The target was the bacterial DUF3052 domain-containing protein.

Target sequence: MAGYSGKSLVDKLGIKPRTRIAILNAPRGYRKTLGKLPPGVTVTATASGSFPFIHFFTPSRDILEAQLSALLRALAPAGTLWISWPKKSSGVETDITEDVVRAVALPTGLVDVKVAAIDGVWSGLKLVRRLKNRT

Starting minibinder sequence: SEEEEAQEEQILQRLRRSFRMILRSNGEPEEAEATAKALAARYLERIRESGRYSRRLLQRIRRLYDQFLRFVRKRA

A model of the two together, with the target as the first chain:
Amino acid sequence: MAGYSGKSLVDKLGIKPRTRIAILNAPRGYRKTLGKLPPGVTVTATASGSFPFIHFFTPSRDILEAQLSALLRALAPAGTLWISWPKKSSGVETDITEDVVRAVALPTGLVDVKVAAIDGVWSGLKLVRRLKNRT
Amino acid sequence: SEEEEAQEEQILQRLRRSFRMILRSNGEPEEAEATAKALAARYLERIRESGRYSRRLLQRIRRLYDQFLRFVRKRA
Repeated sequence: MAGYSGKSLVDKLGIKPRTRIAILNAPRGYRKTLGKLPPGVTVTATASGSFPFIHFFTPSRDILEAQLSALLRALAPAGTLWISWPKKSSGVETDITEDVVRAVALPTGLVDVKVAAIDGVWSGLKLVRRLKNRT
Repeated sequence: SEEEEAQEEQILQRLRRSFRMILRSNGEPEEAEATAKALAARYLERIRESGRYSRRLLQRIRRLYDQFLRFVRKRA
């Protein structure tokens, strides 16, 4: 049940208070979809720095492959990386599926944690570094 | 050769498709430009690494990127 014991999108994504987060290539209006953030959260739209939380949106495998190294460099050792792509049902052109995200991300030393619907258009896959790659 | 020209055309079609996807993802213009730049740079890097590059292909990639930038800025 939303608003009482149900999860907001913020809770689903795991955004914590007093956290510096990066939200990259998000569709216009995503901040409204995301809603109220926990206290002390700062949001940037660039991958410059080190972030405990990154959410990256892309419809294109080429783009994901081209930018993944930079995302990894910006991801704190214990950080969470969410990669989002358009659902097949959305009508938005994409060559990304959940399996494609895994095929691109897992060889880099990430492991997938869970899949979630972000909104009516976008799905997301939560990724973290393998424990040995957090040093 | 005709085979090399076909390969070059496939490369450009793939890049054009990715640029189109950037536009349709409804993102902010500045991020679209940065993403397109990173993608174009990777295409140029792959061509250089292959050891078989055409100056014509490099120029066409540059023109496609420039055309994309104009389109993004016009929509901004």

All structures and outcomes described here were predicted by computation, and none was measured experimentally.

## Round 1: S18R/E31R

Binder S18, in helix 1, hydrogen-bonded to target S60 and D62, while E31, in helix 2, bonded to the backbone of target N25. With S18R/E31R, predicted binding suffered greatly against the starting design, the first baseline. No reliable pose emerged, perhaps because two long, positive side chains could not reproduce those bonds.

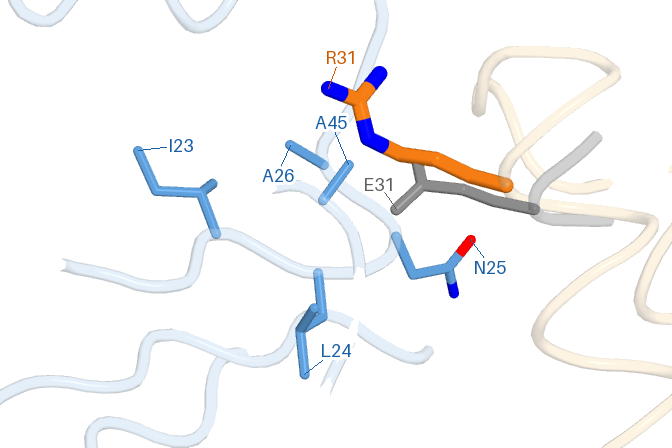
E31R beside target L24, N25 and A45, with the old side chain gray, the new one orange and target residues blue. In every panel, a dashed line is a polar contact in that particular model; only those that persist from model to model count as bonds in the text.

## Round 2: A38Q/L39F

In binder helix 2, A38 grazed target Q67 and L39 rested against target D62 and I63. A38Q/L39F left the modelled hold far looser than the baseline's. The complex was poorly defined; added bulk may have crowded the target helix, though neither swap was tested alone.

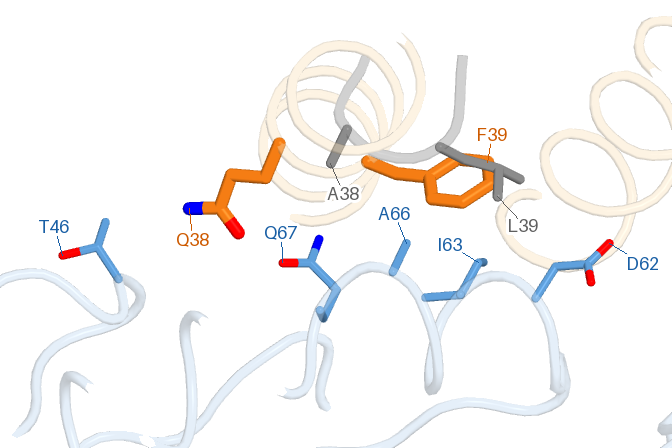
A38Q and L39F near target D62, I63 and Q67.

## Round 3: S18R

S18R alone replaced the binder serine that bonded to target S60 and D62. Incorporating it was predicted to reduce affinity. The binder could not be placed with confidence, suggesting that arginine fitted poorly where a small side chain had sat.

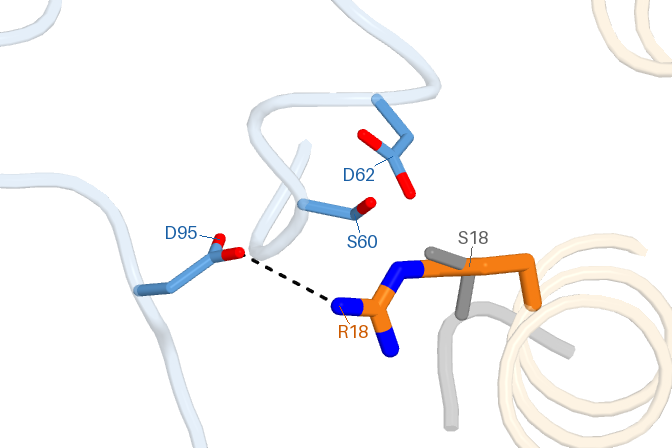
S18R with target S60, D62 and D95.

## Round 4: R14H

R14H altered a helix 1 arginine that only brushed target D62. For this binder, the swap hindered predicted binding. No dependable pose remained, and so faint a contact explained little, although longer-range attraction to the aspartate may have mattered.

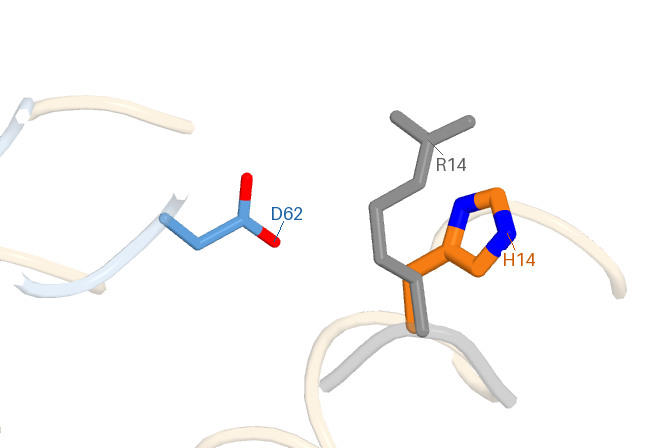
R14H beside target D62.

## Round 5: R14N

R14N put a neutral amide in place of the same binder arginine near target D62. The computed verdict was that binding worsened. The pose was again uncertain. Since histidine and asparagine are both shorter and largely uncharged, lost reach and charge offered a plausible common cause.

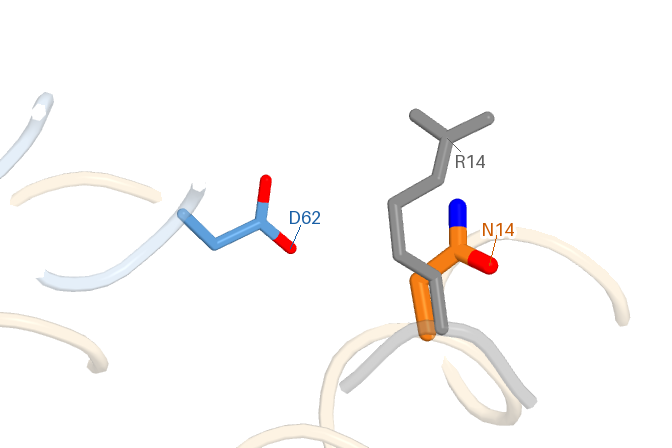
R14N beside target D62.

## Round 6: S18A

S18A removed the binder hydroxyl that bonded to target S60 and D62. For this variant, predicted affinity fell relative to the baseline, still the starting design. No convincing pose was found. Alanine adds no bulk, so this design probably depended on those hydrogen bonds.

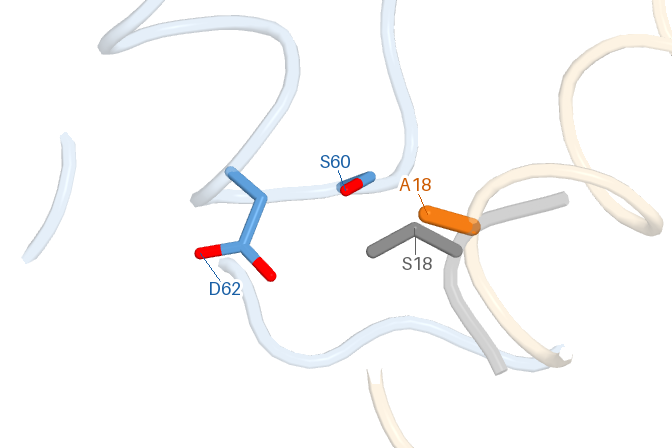
S18A with target S60 and D62.

## Round 7: N26V

Binder N26, in the loop between helices 1 and 2, shared a backbone hydrogen bond with target R28. With N26V, predicted binding improved greatly, and the variant became the baseline.

V26 packed against target N25, binder G27 exchanged its bond to target R28 for a backbone pairing with target A26, and binder E31 reached target A45. Binder S18 lost its bond to target D62, and binder M21 its contact with target D95. Valine's branched side chain restricts the backbone and may have settled the loop into a better fit.

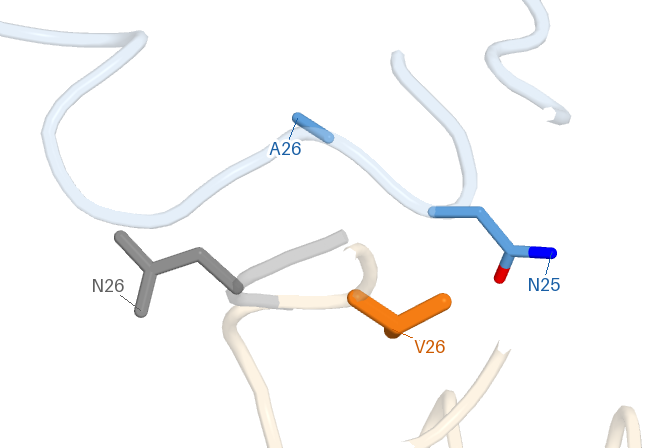
N26V near target N25 and A26, with the old binder laid onto the new pose.

## Round 8: E28Y/E31K

Binder loop residue E28 scarcely met target A26, whereas E31 bonded to the backbone of target N25 and touched target A45. E28Y/E31K left the predicted grip much looser than the baseline's. No trustworthy pose resulted. Lysine cannot accept a hydrogen bond as glutamate does, a possible cause, though the tyrosine could also have contributed.

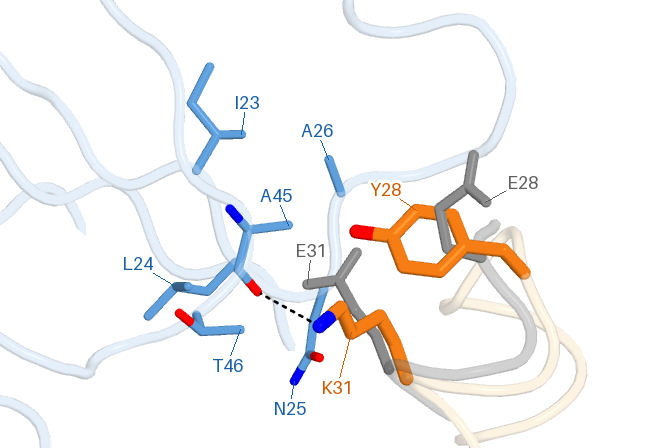
E28Y and E31K near target N25, A26 and A45.

## Round 9: R20E/E31M

Binder R20, in helix 1, formed a salt bridge with target E93, and binder E31 held the backbone of target N25. Incorporating R20E/E31M sharply reduced computed affinity. The binder found no settled position. One swap probably set like charges together while the other removed a good hydrogen-bond acceptor, but their effects could not be separated.

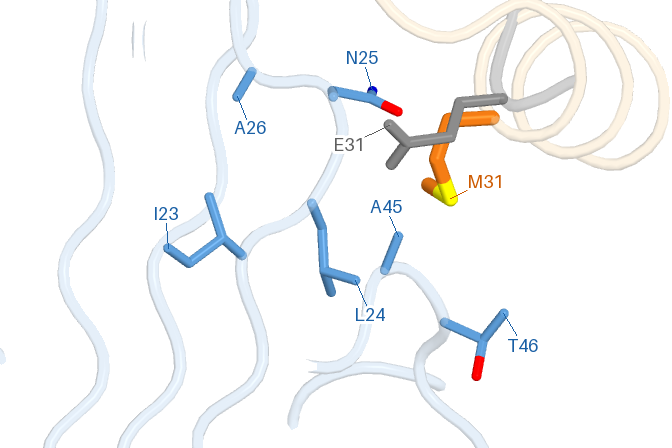
E31M beside target L24, N25 and A45.

## Round 10: E31Y/Y43H

Both swaps lay in binder helix 2, where E31 engaged target N25 and A45, and Y43 leaned on and hydrogen-bonded to target D62. For this binder, E31Y/Y43H severely hindered modelled binding. The pose was unreliable; tyrosine may have been too bulky at position 31, or histidine too short at 43.

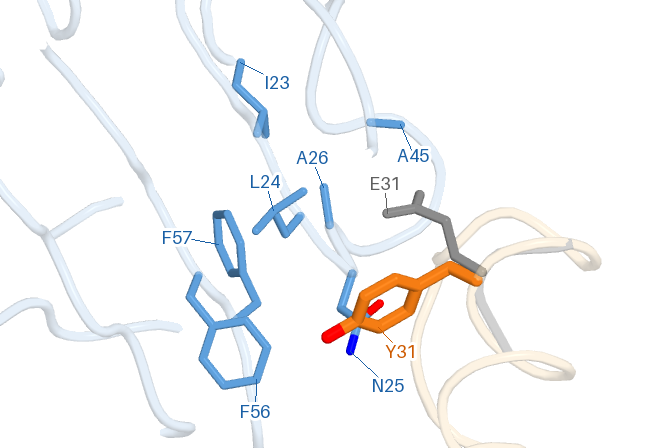
E31Y near target N25, A45 and F57, with the variant laid onto the earlier design's pose.

## Round 11: M21Y/R24K

In binder helix 1, M21 nestled among target P59, S60, E93 and T94, and R24 formed a salt bridge with target E93. The predicted verdict on M21Y/R24K was much worse binding. No clear pose survived. A rigid ring may not have fitted where flexible methionine did, and lysine may have reached the glutamate less well.

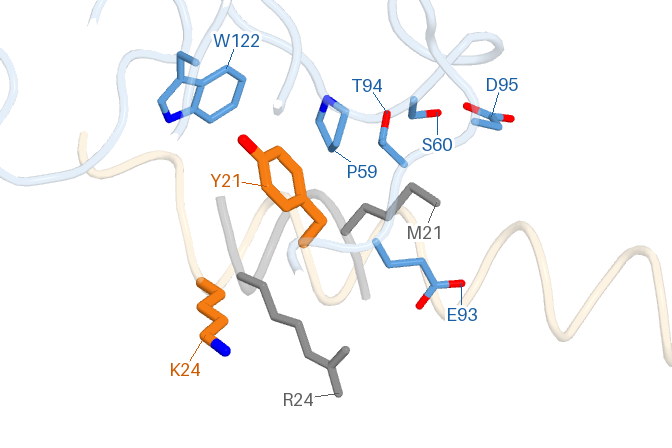
M21Y and R24K among target P59, S60, E93 and T94.

## Round 12: R17W/I22A

Also in binder helix 1, R17 paired with target D95 and I22 lay against target I63. For the R17W/I22A variant, expected affinity fell far below the baseline's. The binder's placement was uncertain, plausibly reflecting the joint loss of a salt bridge and a hydrophobic contact.

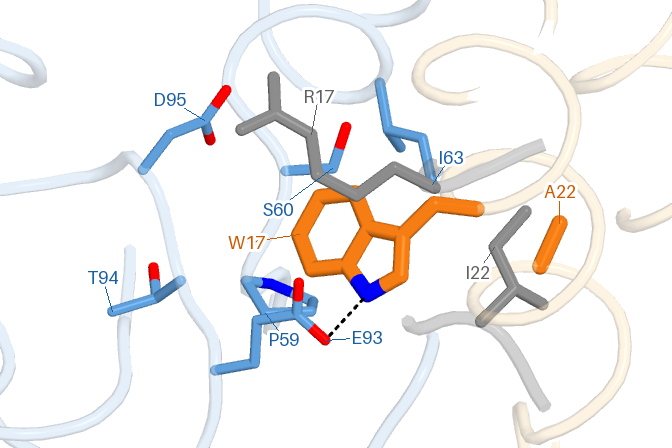
R17W and I22A near target I63, E93 and D95.

## Round 13: S18A

S18A returned in the binder carrying N26V, where the serine bonded only to target S60. Predicted binding was essentially unaffected, and the baseline kept serine. A18 lightly touched target S60 and I63, and binder L39 gained contact with target I63. The hydroxyl probably mattered less than in round 6 because its bond to target D62 was already gone and the altered loop supplied support.

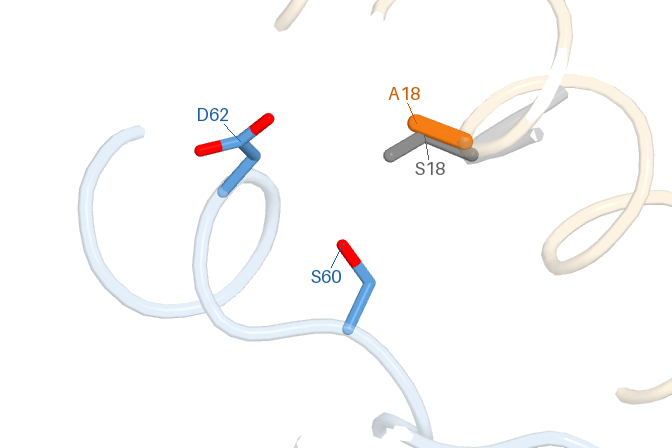
S18A beside target S60 and D62.

## Round 14: S25A/V26A

Binder S25, at the end of helix 1, sat against target P59 and W122, and neighbouring V26 against target N25. S25A/V26A left the computed hold far looser than the baseline's.

Binder A25 merely skimmed target N25 and A26, and the alanine at binder position 26 made no lasting contact. Binder G27 lost its backbone bond to target A26, and binder M21 its contact with target T94. Trimming both side chains apparently unseated the loop.

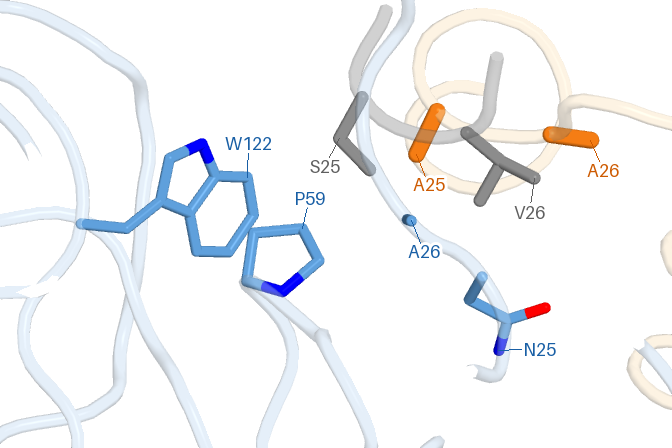
S25A and V26A with target N25, A26, P59 and W122.

## Round 15: S25T/R42H

Binder S25 contacted target P59 and W122, while R42, in helix 2, rested on target A66. Incorporating S25T/R42H boosted predicted affinity, and both swaps entered the baseline.

T25 and H42 kept those partners, and binder A38 and L39 gained packing against target Q67 and I63, respectively. Threonine's extra methyl group may have suited the proline and tryptophan rings, and compact histidine may have let helix 2 sit closer. Neither swap could be credited alone.

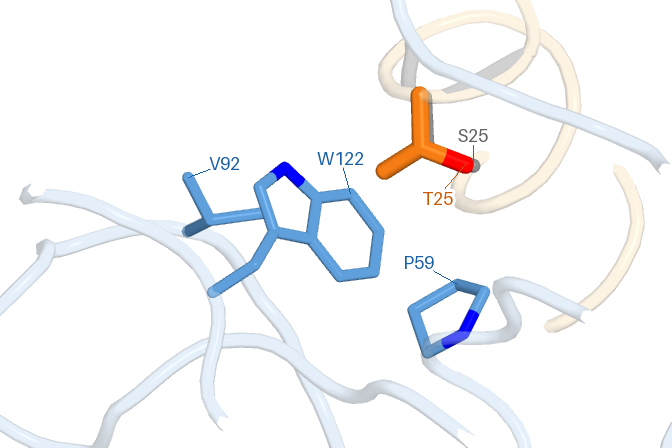
S25T beside target P59, V92 and W122.

## Round 16: I22L/Y43F

Binder I22 touched target I63, and binder Y43 both packed against and hydrogen-bonded to target D62. For this binder, I22L/Y43F helped modelled binding, and the pair was carried forward.

L22 stayed on target I63, and F43 on target D62 without the hydrogen bond. Binder R46 gained a salt bridge with target E65, while binder R17 and A38 lost packing against target D95 and Q67, respectively. The two swaps may together have shifted how the helices sat, making the tyrosine hydroxyl dispensable.

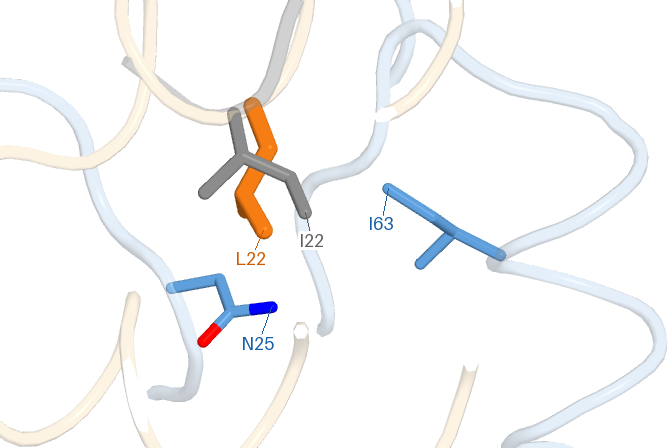
I22L near target N25 and I63.

## Round 17: G27W/F43K

Binder loop residue G27 paired with the backbone of target A26, and binder F43 lay against target D62. The computed verdict on G27W/F43K was roughly steady binding, so the baseline stood.

W27 kept the backbone bond and added packing against target P27 and R28, while K43 retained contact with target D62 and formed a salt bridge to it. Binder H42 and R46, however, both lost target E65. Gains and losses may have cancelled.

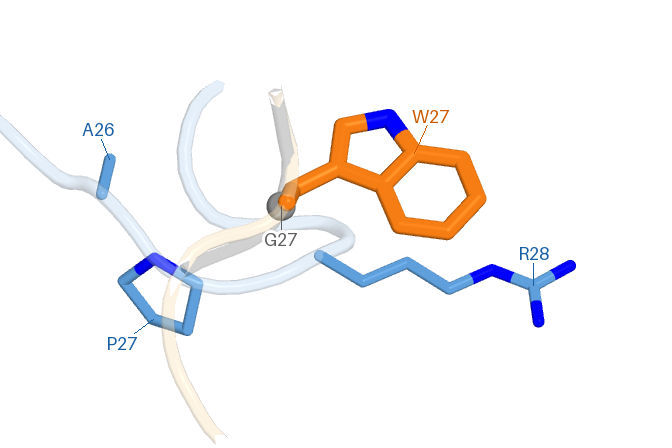
G27W with target A26, P27 and R28.

## The final design and the target's preferences

The best design came from round 16 and carried I22L/S25T/N26V/R42H/Y43F. It was predicted to bind far better than the starting design, through a confidently modelled interface.

Final sequence: SEEEEAQEEQILQRLRRSFRMLLRTVGEPEEAEATAKALAAHFLERIRESGRYSRRLLQRIRRLYDQFLRFVRKRA

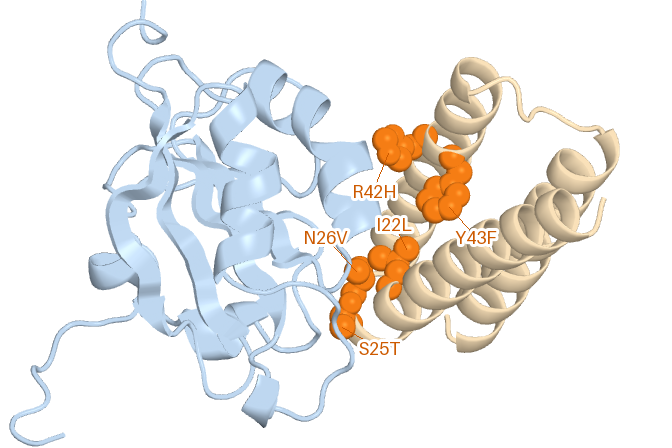
The whole final complex, with the target pale blue, the binder pale orange and side chains that differ from the start as orange spheres.

The predictions favored a binder whose first helix offered arginines to the target's acidic residues: R14 to D62, R17 to D95, and R20 and R24 to E93. Among these charges, they favored a small residue at binder position 18, flexible methionine at 21, an aliphatic side chain at 22 against target I63, and threonine at 25 against target P59 and W122. In the binder loop, valine at 26 gave the clearest single gain, accompanied by a backbone bond from position 27 to target A26.

In binder helix 2, the favored arrangement had E31 and T35 hydrogen-bonding to target N25, L39 and F43 packing around target D62 and I63, and H42 and R46 meeting target E65.

The predictions disfavored arginine at binder position 18 and shorter, neutral residues at 14. On the weaker evidence of paired swaps, they also argued against replacing E31, reversing the charge at 20, adding bulk at 17, 21, 38 or 39, and trimming 22, 25 or 26 to alanine.